A tryptophan sat among tyrosines, leucines and positively charged side chains on the surface of the target, a DUF1492 domain-containing protein from Fusobacterium. Facing it was a helical minibinder of 91 residues. Every complex described here was modeled, and every binding outcome was a prediction rather than a measurement.

Target sequence: MNIIEFLKKGCRLKLEMESKKEVLDEVKANLDGLQAIKLSEKVQGGQIPSDANMVNRLSRVMEMEKELAELFDVQIELSRNIDKIKDYKEKSVLRYRYILDLSWKQIADKTGYSLPQVYNYHKSGLTKLKKIVNYSKIE

Starting binder: SEKEKLARKLFKLASNLDEEEYERALRKFVEVFEDDPDLDEDDLDDAYISFIQALDIAIEARTPEEAENYVEYVLNNFTEKQIRKIVKIAQ

The two are predicted to dock like this:
Amino acid sequence: MNIIEFLKKGCRLKLEMESKKEVLDEVKANLDGLQAIKLSEKVQGGQIPSDANMVNRLSRVMEMEKELAELFDVQIELSRNIDKIKDYKEKSVLRYRYILDLSWKQIADKTGYSLPQVYNYHKSGLTKLKKIVNYSKIE
Amino acid sequence: SEKEKLARKLFKLASNLDEEEYERALRKFVEVFEDDPDLDEDDLDDAYISFIQALDIAIEARTPEEAENYVEYVLNNFTEKQIRKIVKIAQ
Repeated sequence: MNIIEFLKKGCRLKLEMESKKEVLDEVKANLDGLQAIKLSEKVQGGQIPSDANMVNRLSRVMEMEKELAELFDVQIELSRNIDKIKDYKEKSVLRYRYILDLSWKQIADKTGYSLPQVYNYHKSGLTKLKKIVNYSKIE
Repeated sequence: SEKEKLARKLFKLASNLDEEEYERALRKFVEVFEDDPDLDEDDLDDAYISFIQALDIAIEARTPEEAENYVEYVLNNFTEKQIRKIVKIAQ
């Protein structure tokens, strides 16, 4: 995934991770409830899923966990690459923007920089980040 | 100036993009500029970064000061010819 594709997806990364985590927790809770019903000696007939259905549901949970872990890995890789930028102002703006998903106004408020300064640090930081990522991909 | 008028038109267009229109604009930018003889691959990447940032600034702008900061950003990062193409992309 090149830096441009990464940036197109990255500003939603926190929200996507949070929403996917909520769905995963819901699915896991439903499976726990089904397991509790199965363990009861006085279970009502016809309401217990088969072992094949339970295997399919567990397989779906494992797939969802893998998808979430992949999103987390993207965030870790981005953070590691941002950390390689020496200029602390650029690094801070990129962290606030792409790890913490802050608006331009929120970044200016947190850093004390003017909006034009935030824009300039963001662009110069992205130029450096692109080179860092491209260097890592060049063989 | 004509460049400034175009930048202000672009602000109005970009600030009203929804999520689908935003994503379409990004794809159209690549299509319009990837064969531009004035841009090598690094120039295209820099222009694309500048375009993403310009769209994000316009969408988040809430005050007249932010609108003026957008206009200044566009004037500093694109040629008039590029702004004309970008305005068509945002329409």

The binder's third helix supplied most of the starting interface. Its D56 and E60 lay against the target's W104 and formed salt bridges with R97, while its Q53 hydrogen-bonded to the target's H122 and its I49 rested on L126. Binder I57 and, from the fourth helix, Y73 both met the target's Y119. Each trial altered the working design, meaning the best one found up to that point.

## Trial 1: I52Y

I52Y was predicted to be beneficial. The isoleucine, in the third helix, had only grazed the target's I4. Tyrosine settled against both I4 and the target's Y98 and hydrogen-bonded to the latter, suggesting that its ring filled space the isoleucine could not reach. Binder E23 also gained a salt bridge to target K8. The change entered the working design.

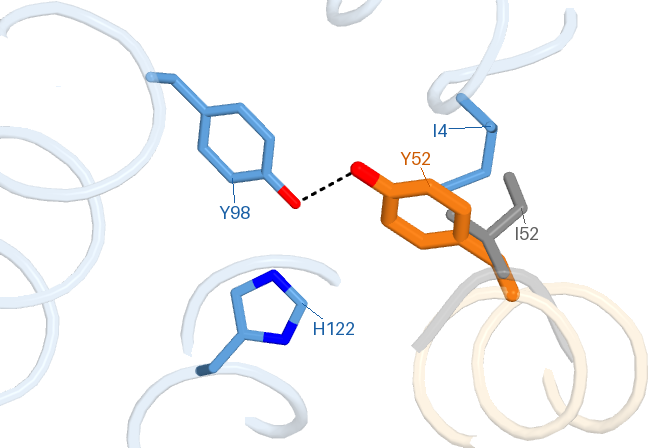
I52Y beside target I4, Y98 and H122, with the old side chain in gray, the new one in orange and the target's residues in blue. Dashes in these pictures mark polar contacts in a single prediction; only those that persist from model to model count as bonds in the text.

## Trial 2: I49Y/Y52I/E60D

Predicted affinity was far lower with I49Y/Y52I/E60D, and the set was dropped. Position 52 lost the target's Y98, and the shorter D60 kept its salt bridge to target R97 but no longer touched S103. Y49 retained contact with target L126, while binder D56 lost its bridge to R97. Any of these third-helix changes could have contributed.

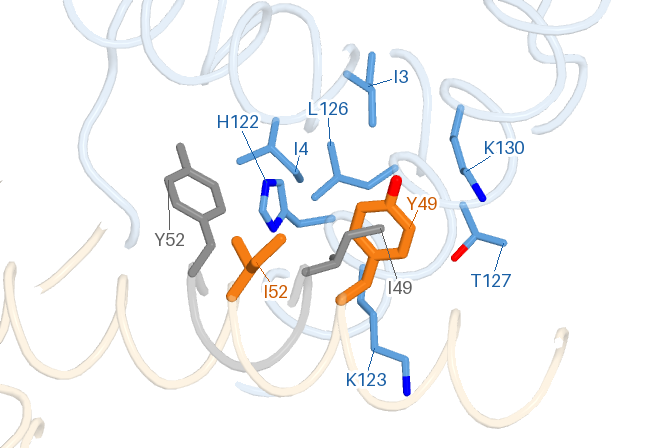
I49Y and Y52I near target I4, H122, L126 and K130.

## Trial 3: Y52F

Y52F was predicted to be neutral, so tyrosine stayed. Phenylalanine gave up the hydrogen bond to the target's Y98 but still leaned on I4 and Y98, and added L126. The ring apparently mattered more than its hydroxyl.

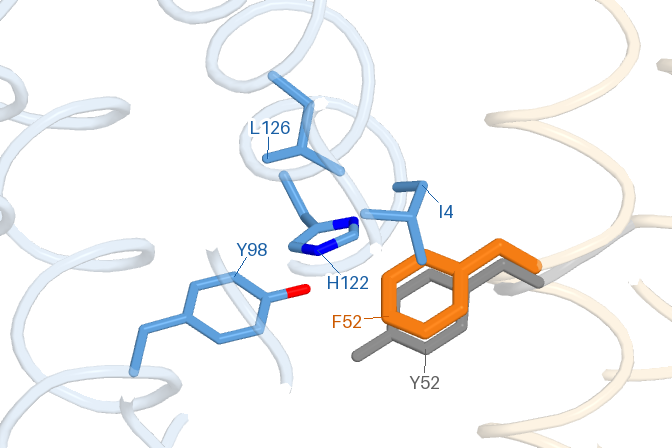
Y52F among target I4, Y98, H122 and L126.

## Trial 4: D46Y/Q53H

The predicted effect of D46Y/Q53H was strongly negative, and neither change was kept. In the third helix, D46 had formed a salt bridge with the target's K123, and Q53 had touched W104 and hydrogen-bonded to H122. The variant could not be placed reliably on the target, so no new contacts were available to explain the loss.

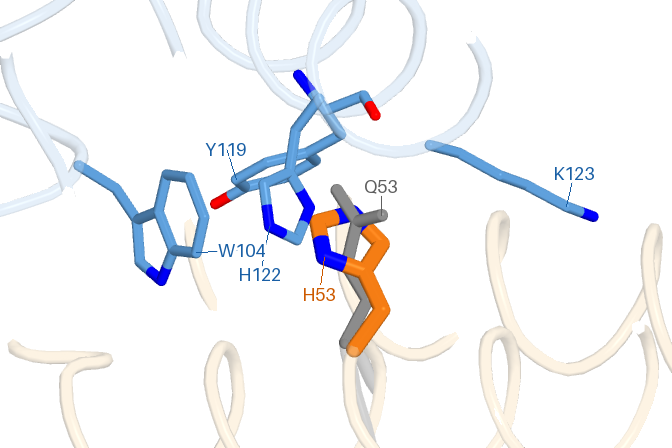
Q53H with target W104, Y119, H122 and K123.

## Trial 5: Y48E/Q53T

The Y48E/Q53T variant was expected to be a stronger binder and became the working design. On the third helix, E48 preserved the tyrosine's contact with target I4 and added a salt bridge to K130. The compact T53 gave up target W104 but kept a hydrogen bond to H122, while binder I57 picked up contact with W104. Better charge matching, a neater fit or both may have helped.

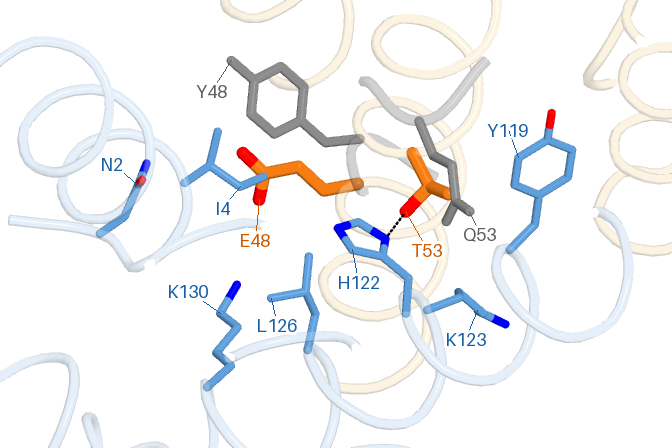
Q53T and Y48E alongside target I4, H122 and K130.

## Trial 6: Y52I

On its own, Y52I was predicted to be harmful and was discarded. The tyrosine had been nestled among the target's I4, Y98, H122 and L126, whereas isoleucine touched only K8. Salt bridges to target R12 and R97 also disappeared. This supported the idea that the patch favored an aromatic ring over a smaller hydrophobic group.

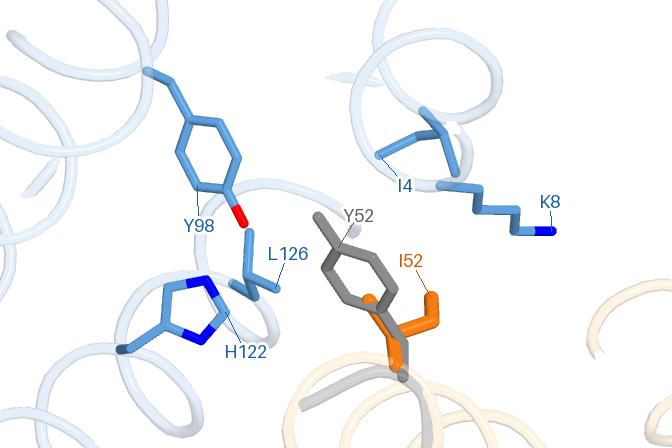
Y52I with target I4, K8, Y98, H122 and L126.

## Trial 7: E23D/D56E/N69L

With E23D/D56E/N69L, predicted affinity was higher, and all three changes were carried forward. In the fourth helix, L69 covered the target's L115 as well as P116, a nonpolar surface plausibly better suited to leucine than to asparagine. E56 maintained the aspartate's contacts with target R97 and W104. D23, in the second helix, kept a salt bridge to target K8 but lost the one to R12. No single change could be credited.

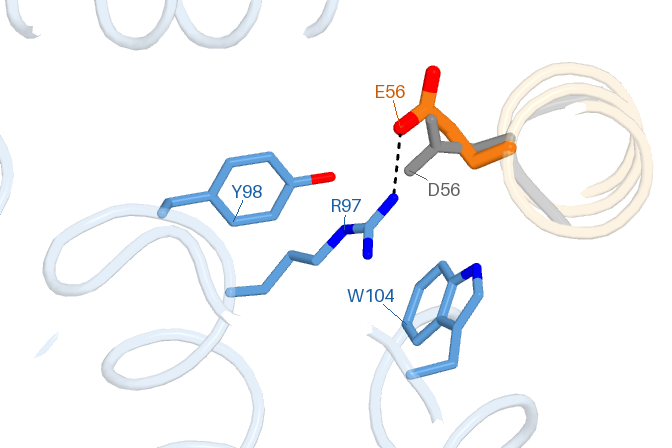
D56E next to target R97, Y98 and W104.

## Trial 8: Y22R/I57R/Y73D

Y22R/I57R/Y73D was predicted to be highly deleterious and was rejected. Y22, in the second helix, had lain against the target's K8, and I57 and Y73 against its Y119. No dependable model of the new complex emerged. Placing charges around an aromatic ring and bringing arginines to an already positive surface were both plausible causes.

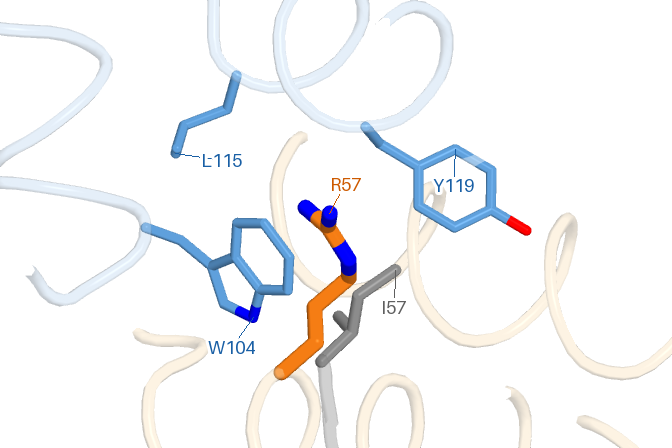
I57R near target W104, L115 and Y119.

## Trial 9: Y22W/D45W/D46Y

A much weaker binder was expected from Y22W/D45W/D46Y, so the working design stood. All the new rings found the target: W22 at K8, W45 at I3, I4 and K130, and Y46 at K123. However, the salt bridges from binder D45 and D46 to those last two lysines were gone. Aromatic contact may have been a poor substitute for charge pairing.

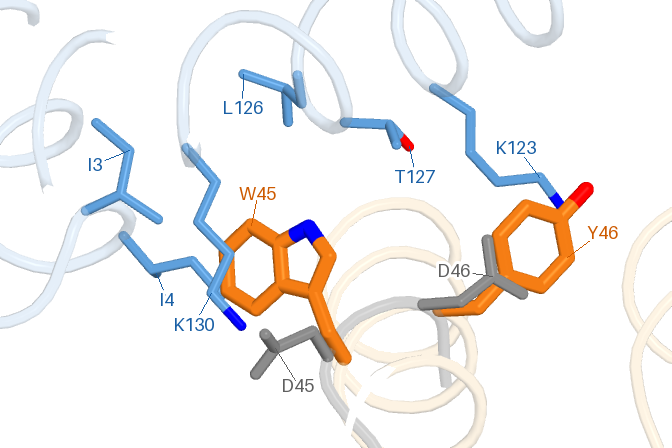
D45W and D46Y with target I3, I4, K123 and K130.

## Trial 10: I57Y

Predicted affinity was much lower for I57Y, which was not retained. Tyrosine touched the target's Y119 just as isoleucine had, although binder S50 no longer pressed against target K123. The contacts did little to explain so large a drop.

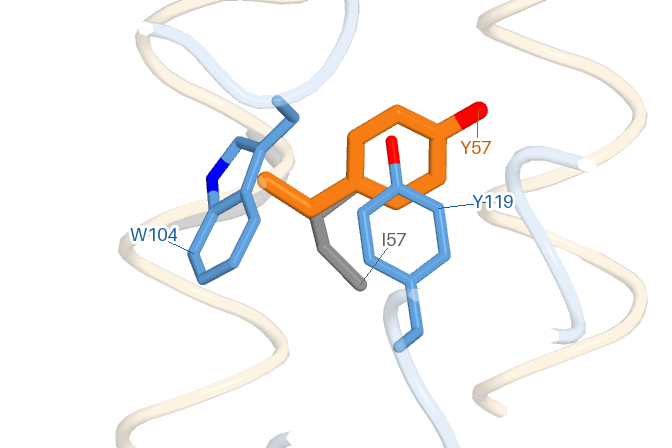
I57Y beside target W104 and Y119.

## Trial 11: E19D/E60I/Y73L

E19D/E60I/Y73L had a strongly negative predicted effect and was set aside. Binder E60 had made a salt bridge to the target's R97 and a hydrogen bond to the W104 backbone, neither possible for an isoleucine side chain. E19, in the second helix, had paired with target R12, and Y73 had met Y119. The variant's position on the target was uncertain, leaving the cause unresolved.

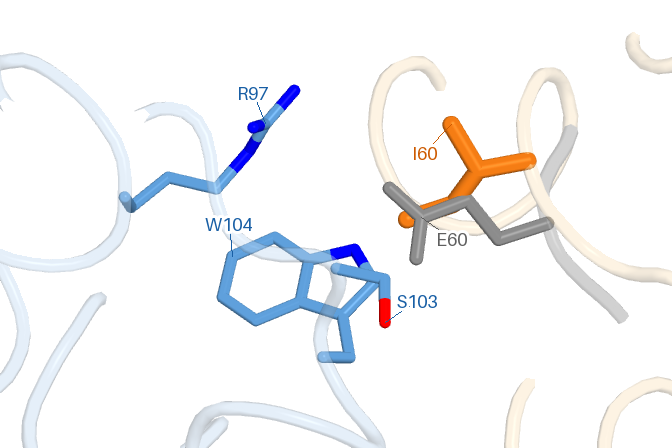
E60I with target R97, S103 and W104.

## Trial 12: I57W/L69W

I57W/L69W was predicted to be harmful, and the pair was not adopted. W69 still covered the target's L115 and P116, and W57 reached P116 in addition to Y119. Yet binder E56 lost its backbone hydrogen bond with target W104, and binder Y73 parted from Y119. The bulky rings may have displaced their neighbors.

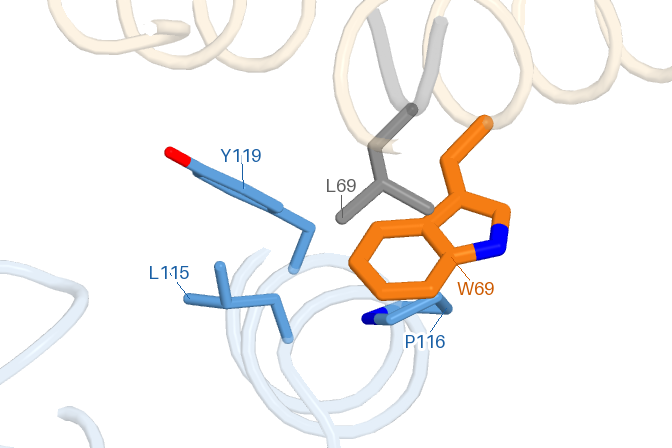
L69W near target L115, P116 and Y119.

## Trial 13: D46E/I49A/L69Y

Predicted affinity was essentially unchanged by D46E/I49A/L69Y, and the working design stayed as it was. E46 preserved the salt bridge to target K123, A49 still touched L126 and T127, and Y69 lay on L115 and P116. New salt bridges to target K130 and K131 may have offset lost hydrogen bonds to K123 and Y98.

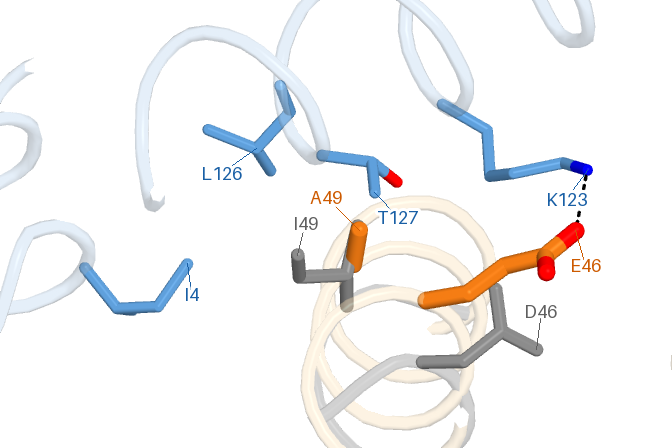
I49A and D46E beside target K123, L126 and T127.

## Trial 14: D23V

D23V was predicted to be harmless but was not carried forward. Valine gave up the salt bridge to the target's K8 and found no lasting contact in its place. That charge pair therefore seemed dispensable.

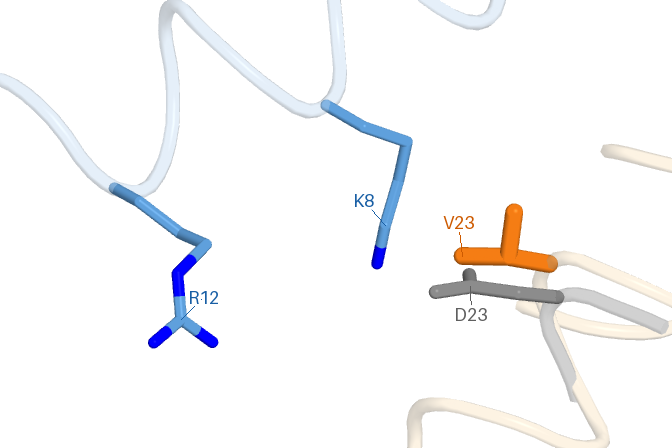
D23V with target K8 and R12.

## Trial 15: I57L

The I57L variant was expected to be a far weaker binder, so isoleucine remained. Leucine kept contact with target Y119 and added W104, but binder I49 drew away from target T127, and S50 stopped leaning on K123. Since the two side chains are isomers, shape probably mattered, perhaps isoleucine's branch next to the backbone.

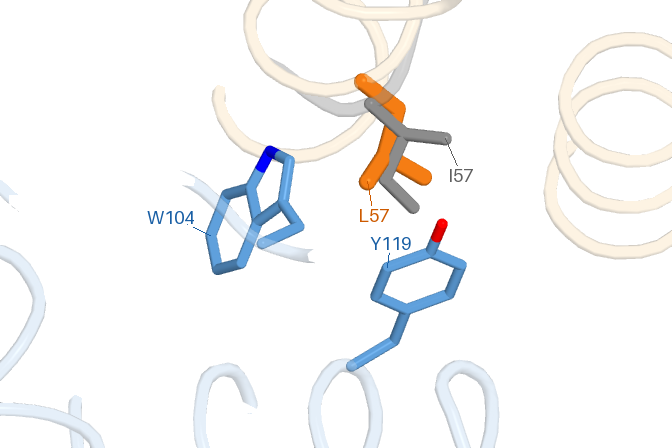
I57L next to target W104 and Y119.

## Trial 16: Y73F

The predicted effect of Y73F was neutral, and tyrosine was retained. Either ring rested against the target's Y119, which suggested that the hydroxyl at binder position 73 contributed little.

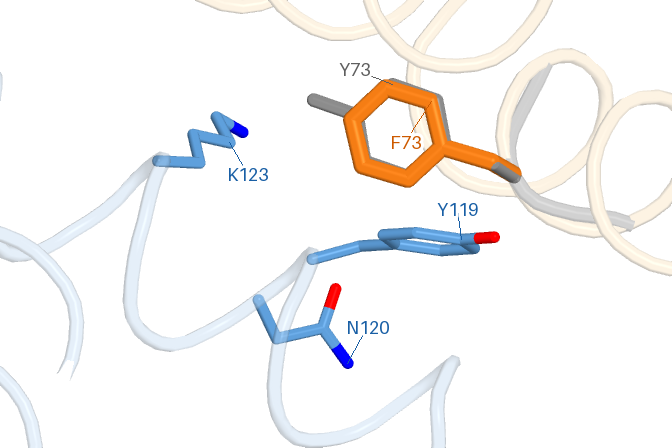
Y73F alongside target Y119, N120 and K123.

## Trial 17: Y52E

Y52E was predicted to be severely deleterious and was dropped. Glutamate touched only the target's I4, abandoning K8, H122, L126 and the hydrogen bond to Y98. Binder E48 also let go of target N2 and I4, though it gained a bridge to K130. A charged group was probably a poor match for this largely nonpolar patch, even on a positive surface.

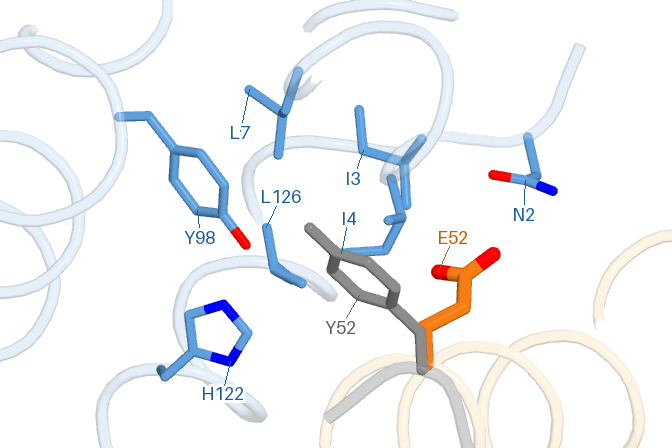
Y52E among target I4, L7, Y98, H122 and L126.

## Trial 18: L26R/Y73F

L26R/Y73F left predicted affinity about the same and was not adopted. In the second helix, R26 traded the leucine's contact with target K8 for one with I4 and a salt bridge to E5. F73 again met target Y119. The new charge pair seemed to bring no net gain.

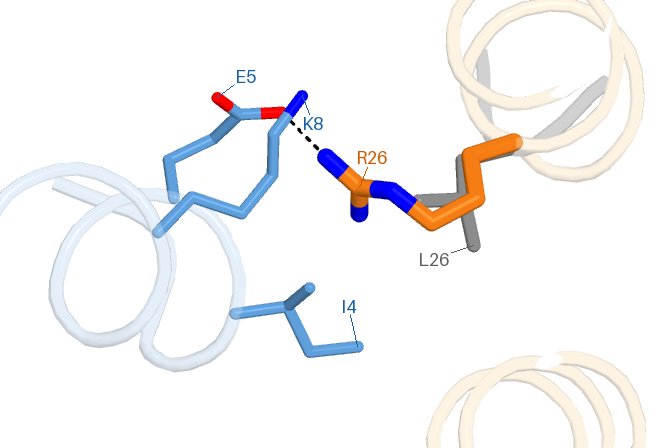
L26R near target I4, E5 and K8.

## Trial 19: D45E

D45E was predicted to be neutral, and aspartate stayed. Glutamate still touched the target's K130 but lost the salt bridge, which binder D46 took over by leaving target K123. The neighboring acids appeared able to swap partners at little cost.

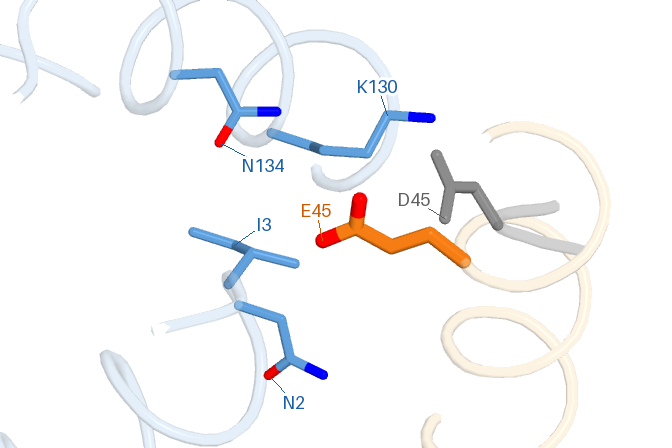
D45E with target N2, I3, K130 and N134.

## The resulting design

The best design came from trial 7 and carried E23D/Y48E/I52Y/Q53T/D56E/N69L. It was expected to be a much stronger binder than the starting design, and its interface was modeled with confidence.

Final binder: SEKEKLARKLFKLASNLDEEEYDRALRKFVEVFEDDPDLDEDDLDDAEISFYTALEIAIEARTPEEAELYVEYVLNNFTEKQIRKIVKIAQ

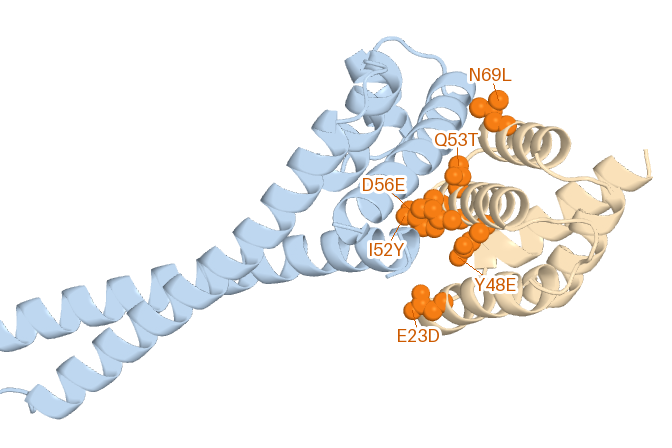
The whole final complex, with the target in pale blue, the binder in pale orange and the side chains that differ from the start as orange spheres.

## What the target wanted

The predictions favored an aromatic ring at binder position 52, against the target's I4, Y98 and L126. Tyrosine and phenylalanine both served, whereas isoleucine and especially glutamate did not. They also favored isoleucine at 57, beside target Y119. Every variant that replaced it had lower predicted affinity, including the one with leucine.

Around that center, the favored designs met positive charge with acids: binder 56 and 60 at target R97 and W104, and binder 45 and 46 at K130 and K123. They also had threonine at 53 hydrogen-bonding to target H122, a nonpolar side chain at 69 over L115 and P116, and a ring at 73 against Y119. These preferences were less certain because they rested mostly on combined changes. Binder positions 23 and 26 were tolerant.

The predictions argued against reshaping position 57, putting charges into the nonpolar contacts, and trading the acids at 45, 46 and 60 for bulky hydrophobic side chains.